Side-chain replacements in a minibinder against a ferritin/DPS domain-containing protein

The surface covered by the binder is mostly helical, with a patch of aliphatic and aromatic side chains bordered by glutamates, arginines and a short stretch of loop. It belongs to a ferritin/DPS domain-containing protein from Pseudomonadota, and the sequence used here may represent one domain of that protein. All structures and binding effects described below are computed predictions, not measurements.

Target sequence: MGQRLLPQNLIELYVHALAIERDAFKRFVELERYMRDVGYDYIADEFERIGREEQEQYEALAIGTAERDLPPLAEWEYAWHYLGPQQPRAEPPKSAREALAIALATERRAQNFYLDVAEHAPDDSVCAFAAEMATDEQRHVQRLEELLAREPLPAKSQDDDAEPVRR

Starting binder, 82 residues: PPLSPEERLEREARLLIHYAVFAIKFADIRRAAREAGGSKAEAAEIMIDELRRMLREEDLDEDVRQAAEDYIAGLERKKREQ

Predicted structure:
Amino acid sequence: MGQRLLPQNLIELYVHALAIERDAFKRFVELERYMRDVGYDYIADEFERIGREEQEQYEALAIGTAERDLPPLAEWEYAWHYLGPQQPRAEPPKSAREALAIALATERRAQNFYLDVAEHAPDDSVCAFAAEMATDEQRHVQRLEELLAREPLPAKSQDDDAEPVRR
Amino acid sequence: PPLSPEERLEREARLLIHYAVFAIKFADIRRAAREAGGSKAEAAEIMIDELRRMLREEDLDEDVRQAAEDYIAGLERKKREQ
């Protein structure tokens, strides 16, 4: 089992980028549903926006590969191990802050992957592509950080007022 | 005459450089169009027009030409699937 932490060439990086963007899109679809189901429409709308951007990035990358014989995703999953195996939780997040933390972790792992490639790859074109992808991920990180900063820490558990604390 | 496996991989890597450039540009066009209230199809047409202008007006090497033609074909296919 080849345990390569970083792609060695542009073909490997491209396939990793496809998987990262697809998996991020899937994560945001599920996070949106969780927040929508419990009435945090404000947060759900932001997750939908980010998910749409992740889907757009995936589709743009996939257009160039439509007629190409690229390695299957399974051979490249070790990059996703570097990012962490993330599955939707069986239980929904308990608060807006928890959902935002999960979303932020997803984006930061993807950003860190691209930054590591940009810093360590021996090929300038691989570095340049990775740097551009890292820049795209940083926009999502900044948006999520701003949302998280607006969500105060949970109040004490006494919620006998008419409305719960929204996050 | 068929290319060796190594020669084929080198050609694929050269084409992927150009695909990456086109993909980054198209994703930017998509985002800008969406934020301006435009559609996915409008963004695709902008990208296709740009690539067709490039093919018509610039003296491109064969790899760039092939990558641009491939990307246009891919965009046209996606438009039909909507």
């Amino acid at each position: 089992m080849g345990q390569r932490l970083l792609p060695q060439n542009l073909i490997e990086l491209y396939v990793h980028a496809l998987a990262i963007e697809r998996d991020a899109f899937k994560r945001f679809v599920e996070l949106e549903r969780y927040m929508r189901d419990v009435g945090y429409d404000y947060i759900a709308d932001e997750f939908e926006r980010i998910g749409r951007e992740e889907q757009e990035q995936y589709e743009a990358l996939a257009i160039g590969t439509a007629e190409r014989d690229l390695p299957p995703l399974a051979e490249w999953e070790y990059a996703w191990h570097y990012l962490g195996p993330q599955q939707p939780r069986a239980e929904p997040p308990k608060s807006a802050r928890e959902a935002l933390a999960i979303a932020l972790a997803t984006e930061r792992r993807a950003q860190n992957f691209y930054l590591d490639v940009a810093e360590h790859a021996p090929d300038d074109s691989v570095c340049a592509f990775a740097a551009e992808m890292a820049t795209d991920e940083q926009r999502h990180v900044q948006r999520l950080e701003e949302l998280l900063a607006r969500e105060p820490l949970p109040a004490k558990s006494q919620d006998d007022d008419a409305e719960p604390v929204r996050r | 005459p068929p290319l060796s496996p190594e020669e084929r991989l080198e050609r694929e890597a050269r084409l992927l450089i150009h695909y990456a450039v086109f993909a980054i540009k198209f994703a930017d066009i998509r985002r800008a169009a969406r934020e301006a209230g435009g559609s996915k199809a409008e963004a695709a047409e902008i990208m296709i027009d740009e690539l067709r202008r490039m093919l018509r007006e610039e003296d491109l090497d064969e790899d760039v030409r092939q990558a641009a033609e491939d990307y246009i074909a891919g965009l046209e296919r996606k438009k039909r699937e909507q």

The starting binder lays its first helix across this surface, with further contacts from the third helix and a salt bridge from the second. Each candidate is made from, and compared with, the best design so far, called the incumbent. Replacements are always in the binder.

The first candidate combines A13L and A23F in helix 1 and scores far below the starting design. Binder A13 originally rests against target I11, and A23 against target A60 and L61. With both enlarged, the calculation finds no reliable placement for the binder. Crowding at a closely fitted helix face is a plausible cause, although the two replacements cannot be judged separately.

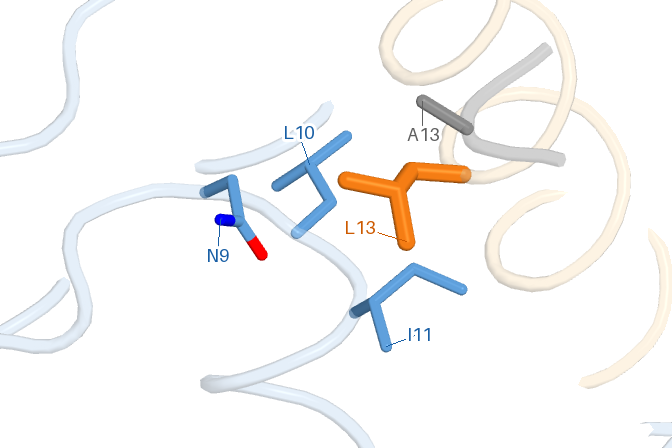
Binder replacement A13L beside target N9, L10 and I11, with the old side chain in gray, the new one in orange and target residues in blue. Dashes in these pictures mark polar contacts in a single prediction; a bond that most other predictions lack is treated as absent in the text.

Pairing Y19D in helix 1 with G74W in helix 3 gives a large predicted loss. In the incumbent, Y19 lies against target Y14, G64 and R68 and hydrogen bonds to R68, while binder G74 only grazes target I63. The candidate has no dependable pose. Aspartate may be too short to stand in for the ring, and tryptophan may not fit where glycine did.

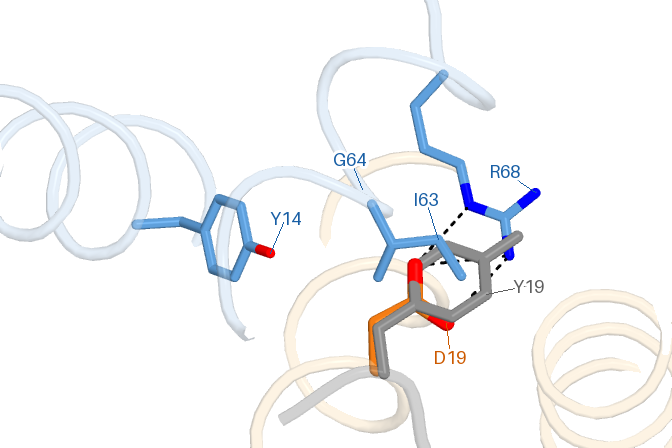
The site of Y19D, with target Y14, I63, G64 and R68.

R34K, a single replacement toward the end of helix 1, is strongly disfavored by the calculation. The arginine forms salt bridges with target E53 and E56 and touches target R52, despite the positive charge of that residue and nearby R49. Lysine holds no steady contact, and a new hydrogen bond from binder R30 to the backbone of target E56 does not compensate. Since charge is conserved, the reach and broad guanidinium group of arginine appear to matter.

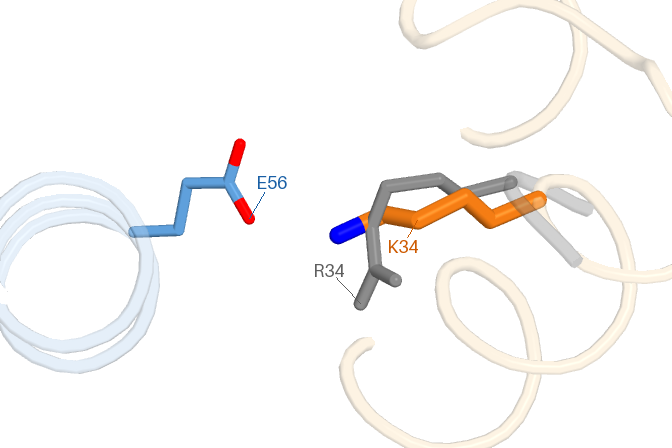
R34K near target E56, with the old binder superimposed on the new pose.

With R31K in helix 1 and L75M in helix 3, predicted binding is much weaker. Binder R31 previously touched the like-charged target R139, and L75 made a hydrophobic contact with target I63. Both replacements are chemically mild, yet the complex can no longer be modelled with confidence. The old contacts do not explain so large an effect.

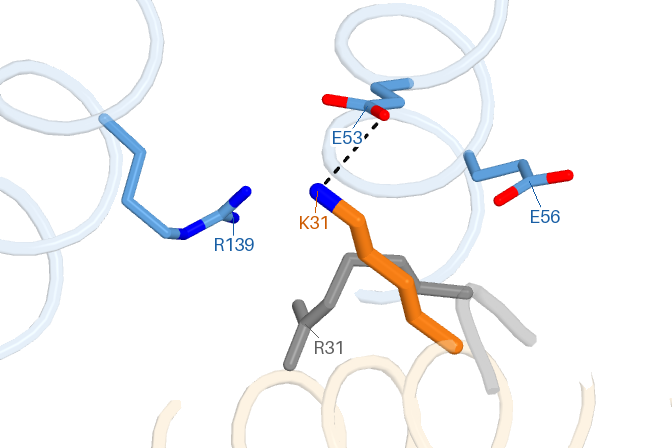
R31K and the target residues E53, E56 and R139.

A candidate carrying L16A, F26K, R31A and L75R underperforms badly in silico. The incumbent's L16 nestles among target L10, I11, Y14 and L70, while its F26, R31 and L75 meet target A60, R139 and I63, respectively. No credible bound arrangement remains. Shrinking the leucine and placing charges at two nonpolar contacts probably removes much of the hydrophobic interface, but the share of each replacement is unknown.

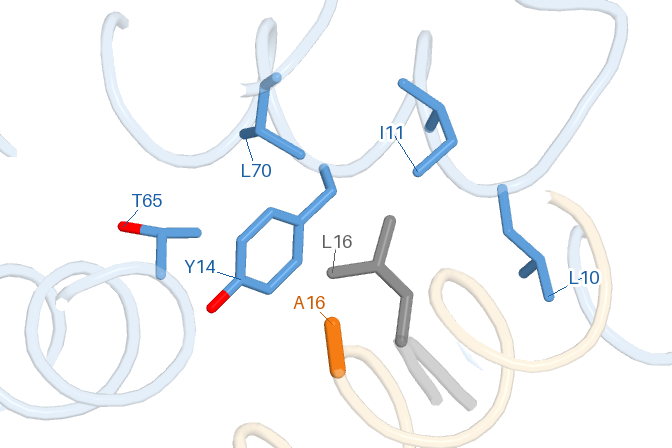
L16A shown with target L10, I11, Y14, T65 and L70.

E12D and R31D, both in helix 1, together score below the incumbent. Binder D12 keeps the salt bridge to target R68 but loses the packing that the longer glutamate supplied. D31 removes the like-charge pairing with target R139 without forming a salt bridge or any other lasting contact. Lost packing may outweigh the improved charge balance, even though binder A13 and R30 pick up contacts with target L10 and the E56 backbone.

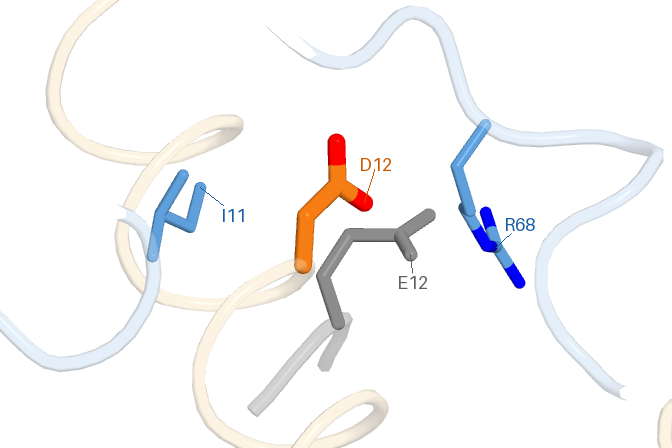
E12D alongside target I11 and R68.

The adjacent helix 1 replacements I24F and K25H bring a predicted gain. Binder F24 retains the contacts of isoleucine with target F129 and E132 and extends to target M133, whereas position 25 has no steady target contact before or after. An aromatic ring suits phenylalanine and methionine neighbors, which offers a likely explanation, but a contribution from H25 is not excluded. The salt bridge between binder K40 and target E59 disappears, as does a close approach of like charges between binder D28 and target D136. Both replacements are carried forward.

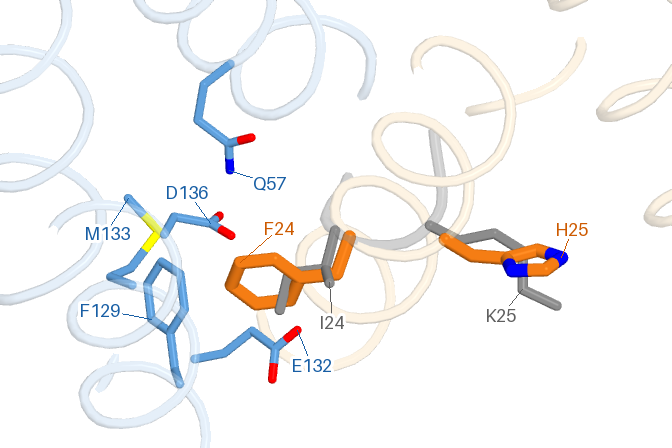
I24F and K25H, with target Q57, F129, E132, M133 and D136.

On this new incumbent, R34F produces a predicted loss. Here the arginine bridges to target E56 while lying near the positive target R52, and the phenylalanine merely brushes R52. Relief from repulsion apparently does not repay the lost salt bridge, an interaction that lysine also failed to keep.

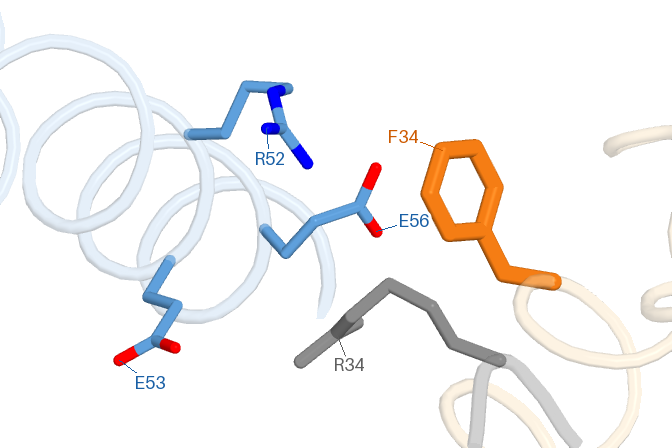
R34F next to target R52, E53 and E56.

The calculation disfavors A20L, in the middle of helix 1. The alanine touches target F129, and the leucine reaches both F129 and Y14. Binder F24 also gains contact with target D136, but binder Y19 loses the hydrogen bond it makes to the backbone of target G64 in the incumbent. The extra bulk may shift the helix enough to disturb its neighbor, so added contact need not mean a better fit.

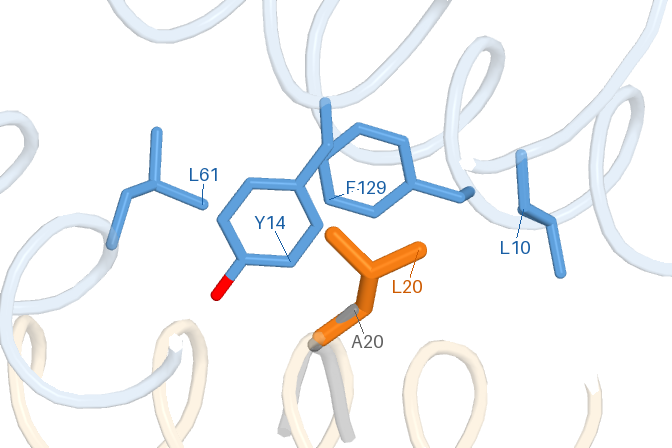
A20L among target L10, Y14, L61 and F129.

Y19Q alone makes predicted binding far weaker. The tyrosine lies along target G64, T65 and R68, hydrogen bonding to R68 and the G64 backbone, whereas glutamine scarcely reaches either. Binder L16 and I17 find new contacts, but L16 leaves target I11, A23 leaves target L61, and binder Y71 loses its hydrogen bond to the backbone of target A60. Position 19 therefore seems to help seat both contacting helices.

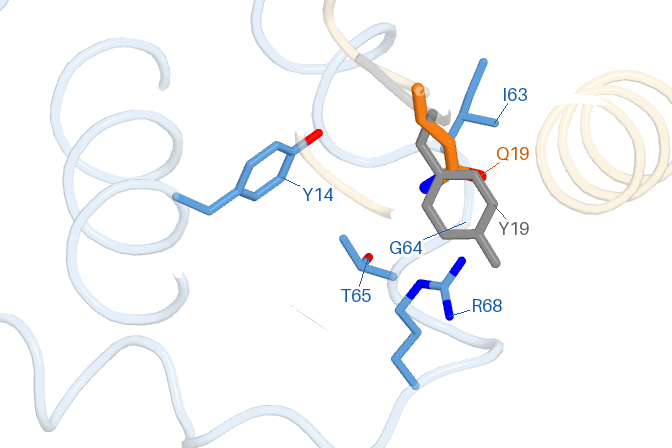
Y19Q with target Y14, I63, G64, T65 and R68.

Combining A23F and R34E in helix 1 with D70Q and L75M in helix 3 leads to a large predicted loss. In the incumbent, A23 fits against target A60 and L61, R34 and D70 form salt bridges with target E56 and R68, and L75 touches target I63. The candidate cannot be placed reliably. Crowding at position 23 and an acid facing target E56 are both reasonable suspects, though neither is tested alone.

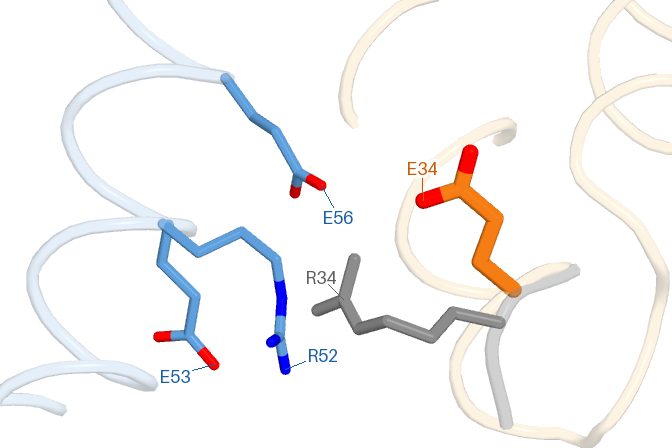
R34E near target R52, E53 and E56, with the candidate overlaid on the earlier design's pose.

The set A13I, L16I, I17T and D70Y scores far below the incumbent. Binder I13 adds target N9 to its contact with I11, and I16 keeps the same partners as leucine. Binder T17 still meets target L10 but no longer S125, and Y70 gives up the salt bridge to target R68 with nothing in return. That lost bridge and the modest helix preference of beta-branched residues may contribute, but the contact changes are small for such an outcome.

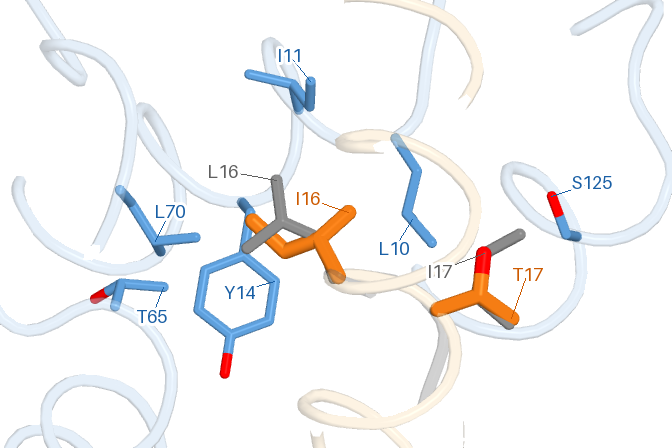
L16I and I17T, shown with target L10, I11, Y14, T65, L70 and S125.

I17A, in helix 1, outperforms the incumbent in silico. Isoleucine presses against target L10 and S125, while alanine only skims them, and the salt bridge from binder K40 to target E59 returns. Reduced local contact does not itself explain a gain. A small, helix-favoring residue may let the rest of the interface settle better. A17 is retained from here on.

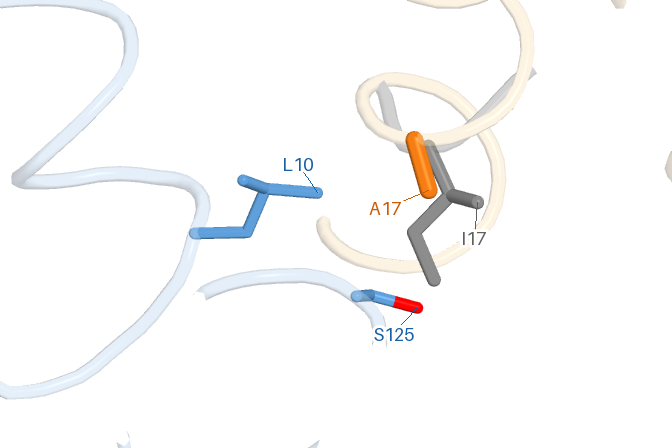
I17A beside target L10 and S125.

Reversing a helix 1 charge with D28K is heavily disfavored by the calculation. The aspartate has no steady target partner, and the lysine makes only glancing contact with target E132. Elsewhere, binder Y19 and F22 gain contact with target I63, and R34 with target R52. However, binder K40 and D70 lose their salt bridges to target E59 and R68, and binder L16 parts from target L70. The cost seems to be indirect, arising from a shift across the interface.

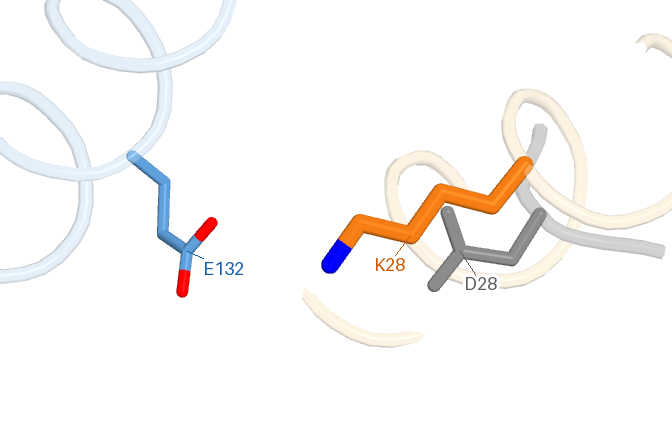
D28K and target E132.

Predicted binding is stronger when L3E, Y19R, R30L and K79R are introduced together. Binder positions 3, in a loop, and 79, in helix 3, have no lasting target contact in either form. R19 keeps the packing and backbone hydrogen bond at target G64 and reaches A66, while giving up target Y14, T65 and R68. L30 still lies against target E56 but cannot form the former salt bridge to E59. Binder A27, R31 and R34 gain packing with target Q57, E53 and R52, respectively, which suggests a closer fit along this part of helix 1. No single replacement can be credited, and all four pass into the incumbent.

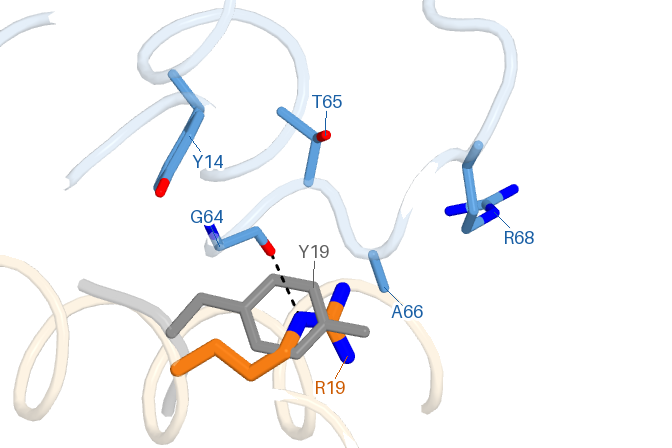
Y19R with target Y14, G64, T65, A66 and R68.

A13F, A17E, R19E and A23K, all in helix 1, give a large predicted loss. Binder F13 now rests on target N9 and I11, and E17 hydrogen bonds to target S125 but approaches the like-charged D123. E19 trades the hydrogen bond at target G64 for a salt bridge with R68. K23 adds contact with target Y14 and hydrogen bonds to the backbone of L61 and I63, while binder Y71 loses touch with target G64. The new polar interactions may not cover the cost of putting charges beside a nonpolar patch and releasing G64.

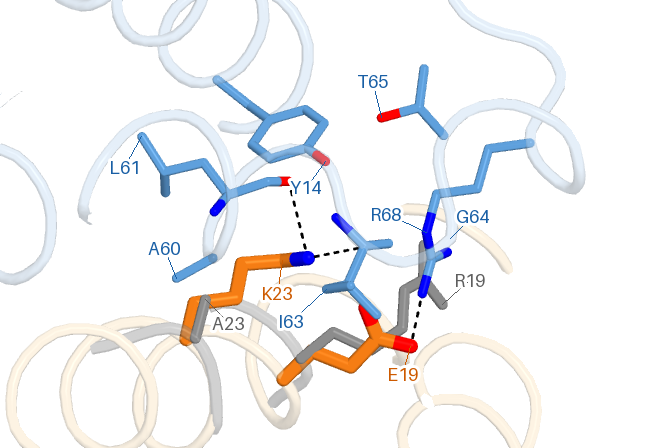
A23K and R19E, with target Y14, A60, L61, I63, G64, T65 and R68.

The single replacement L16E scores far below the incumbent. The leucine sits among target L10, I11 and Y14, and with glutamate in its place no trustworthy pose emerges. Burying a carboxylate among these side chains would mean stripping away its water without offering an opposite charge, which supports a role for L16 as a hydrophobic anchor.

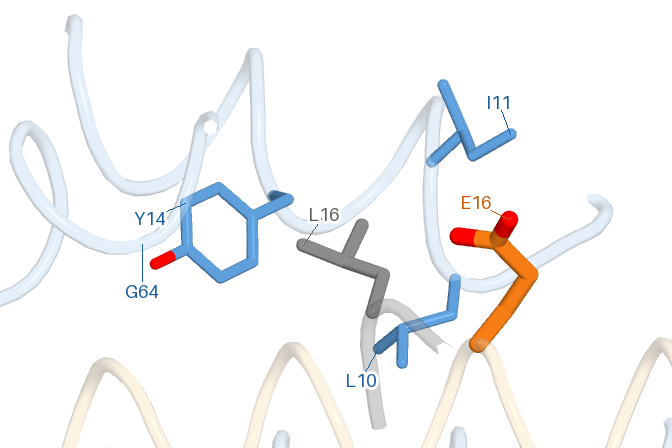
L16E near target L10, I11, Y14 and G64, with the candidate superimposed on the earlier design's pose.

The best design overall carries L3E, I17A, Y19R, I24F, K25H, R30L and K79R. It scores far above the starting binder, and its interface is predicted with confidence.

Final binder sequence: PPESPEERLEREARLLAHRAVFAFHFADILRAAREAGGSKAEAAEIMIDELRRMLREEDLDEDVRQAAEDYIAGLERKRREQ

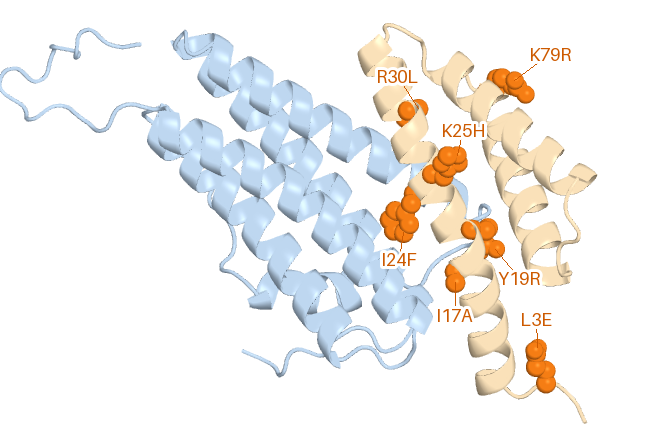
The whole final complex, with the target in pale blue, the binder in pale orange and side chains that differ from the start as orange spheres.

For this target, the predictions favor a binder helix with a hydrophobic center: leucine at position 16 against target L10, I11 and Y14, and phenylalanine at 24 against target F129, E132 and M133. Between them, small side chains are preferred. Single replacements support alanine at binder positions 17 and 20, while the case for alanine at 23 rests on combined changes. Position 19 does best with a long side chain, tyrosine or arginine, that can lie against target G64 and donate a hydrogen bond to its backbone.

Around this center, the calculation favors arginine at binder position 34, paired with target E56. The best model also has salt bridges from binder E12, K40 and R77 to target R68, E59 and E67, and covers the area around target A60 and I63 with binder F26, Y71 and L75, although these positions are not tested individually. The predictions argue against charge at the position 16 anchor, added bulk at 20 and probably 23, shorter polar or acidic residues at 19, lysine at 28, and treating lysine as interchangeable with arginine at 34.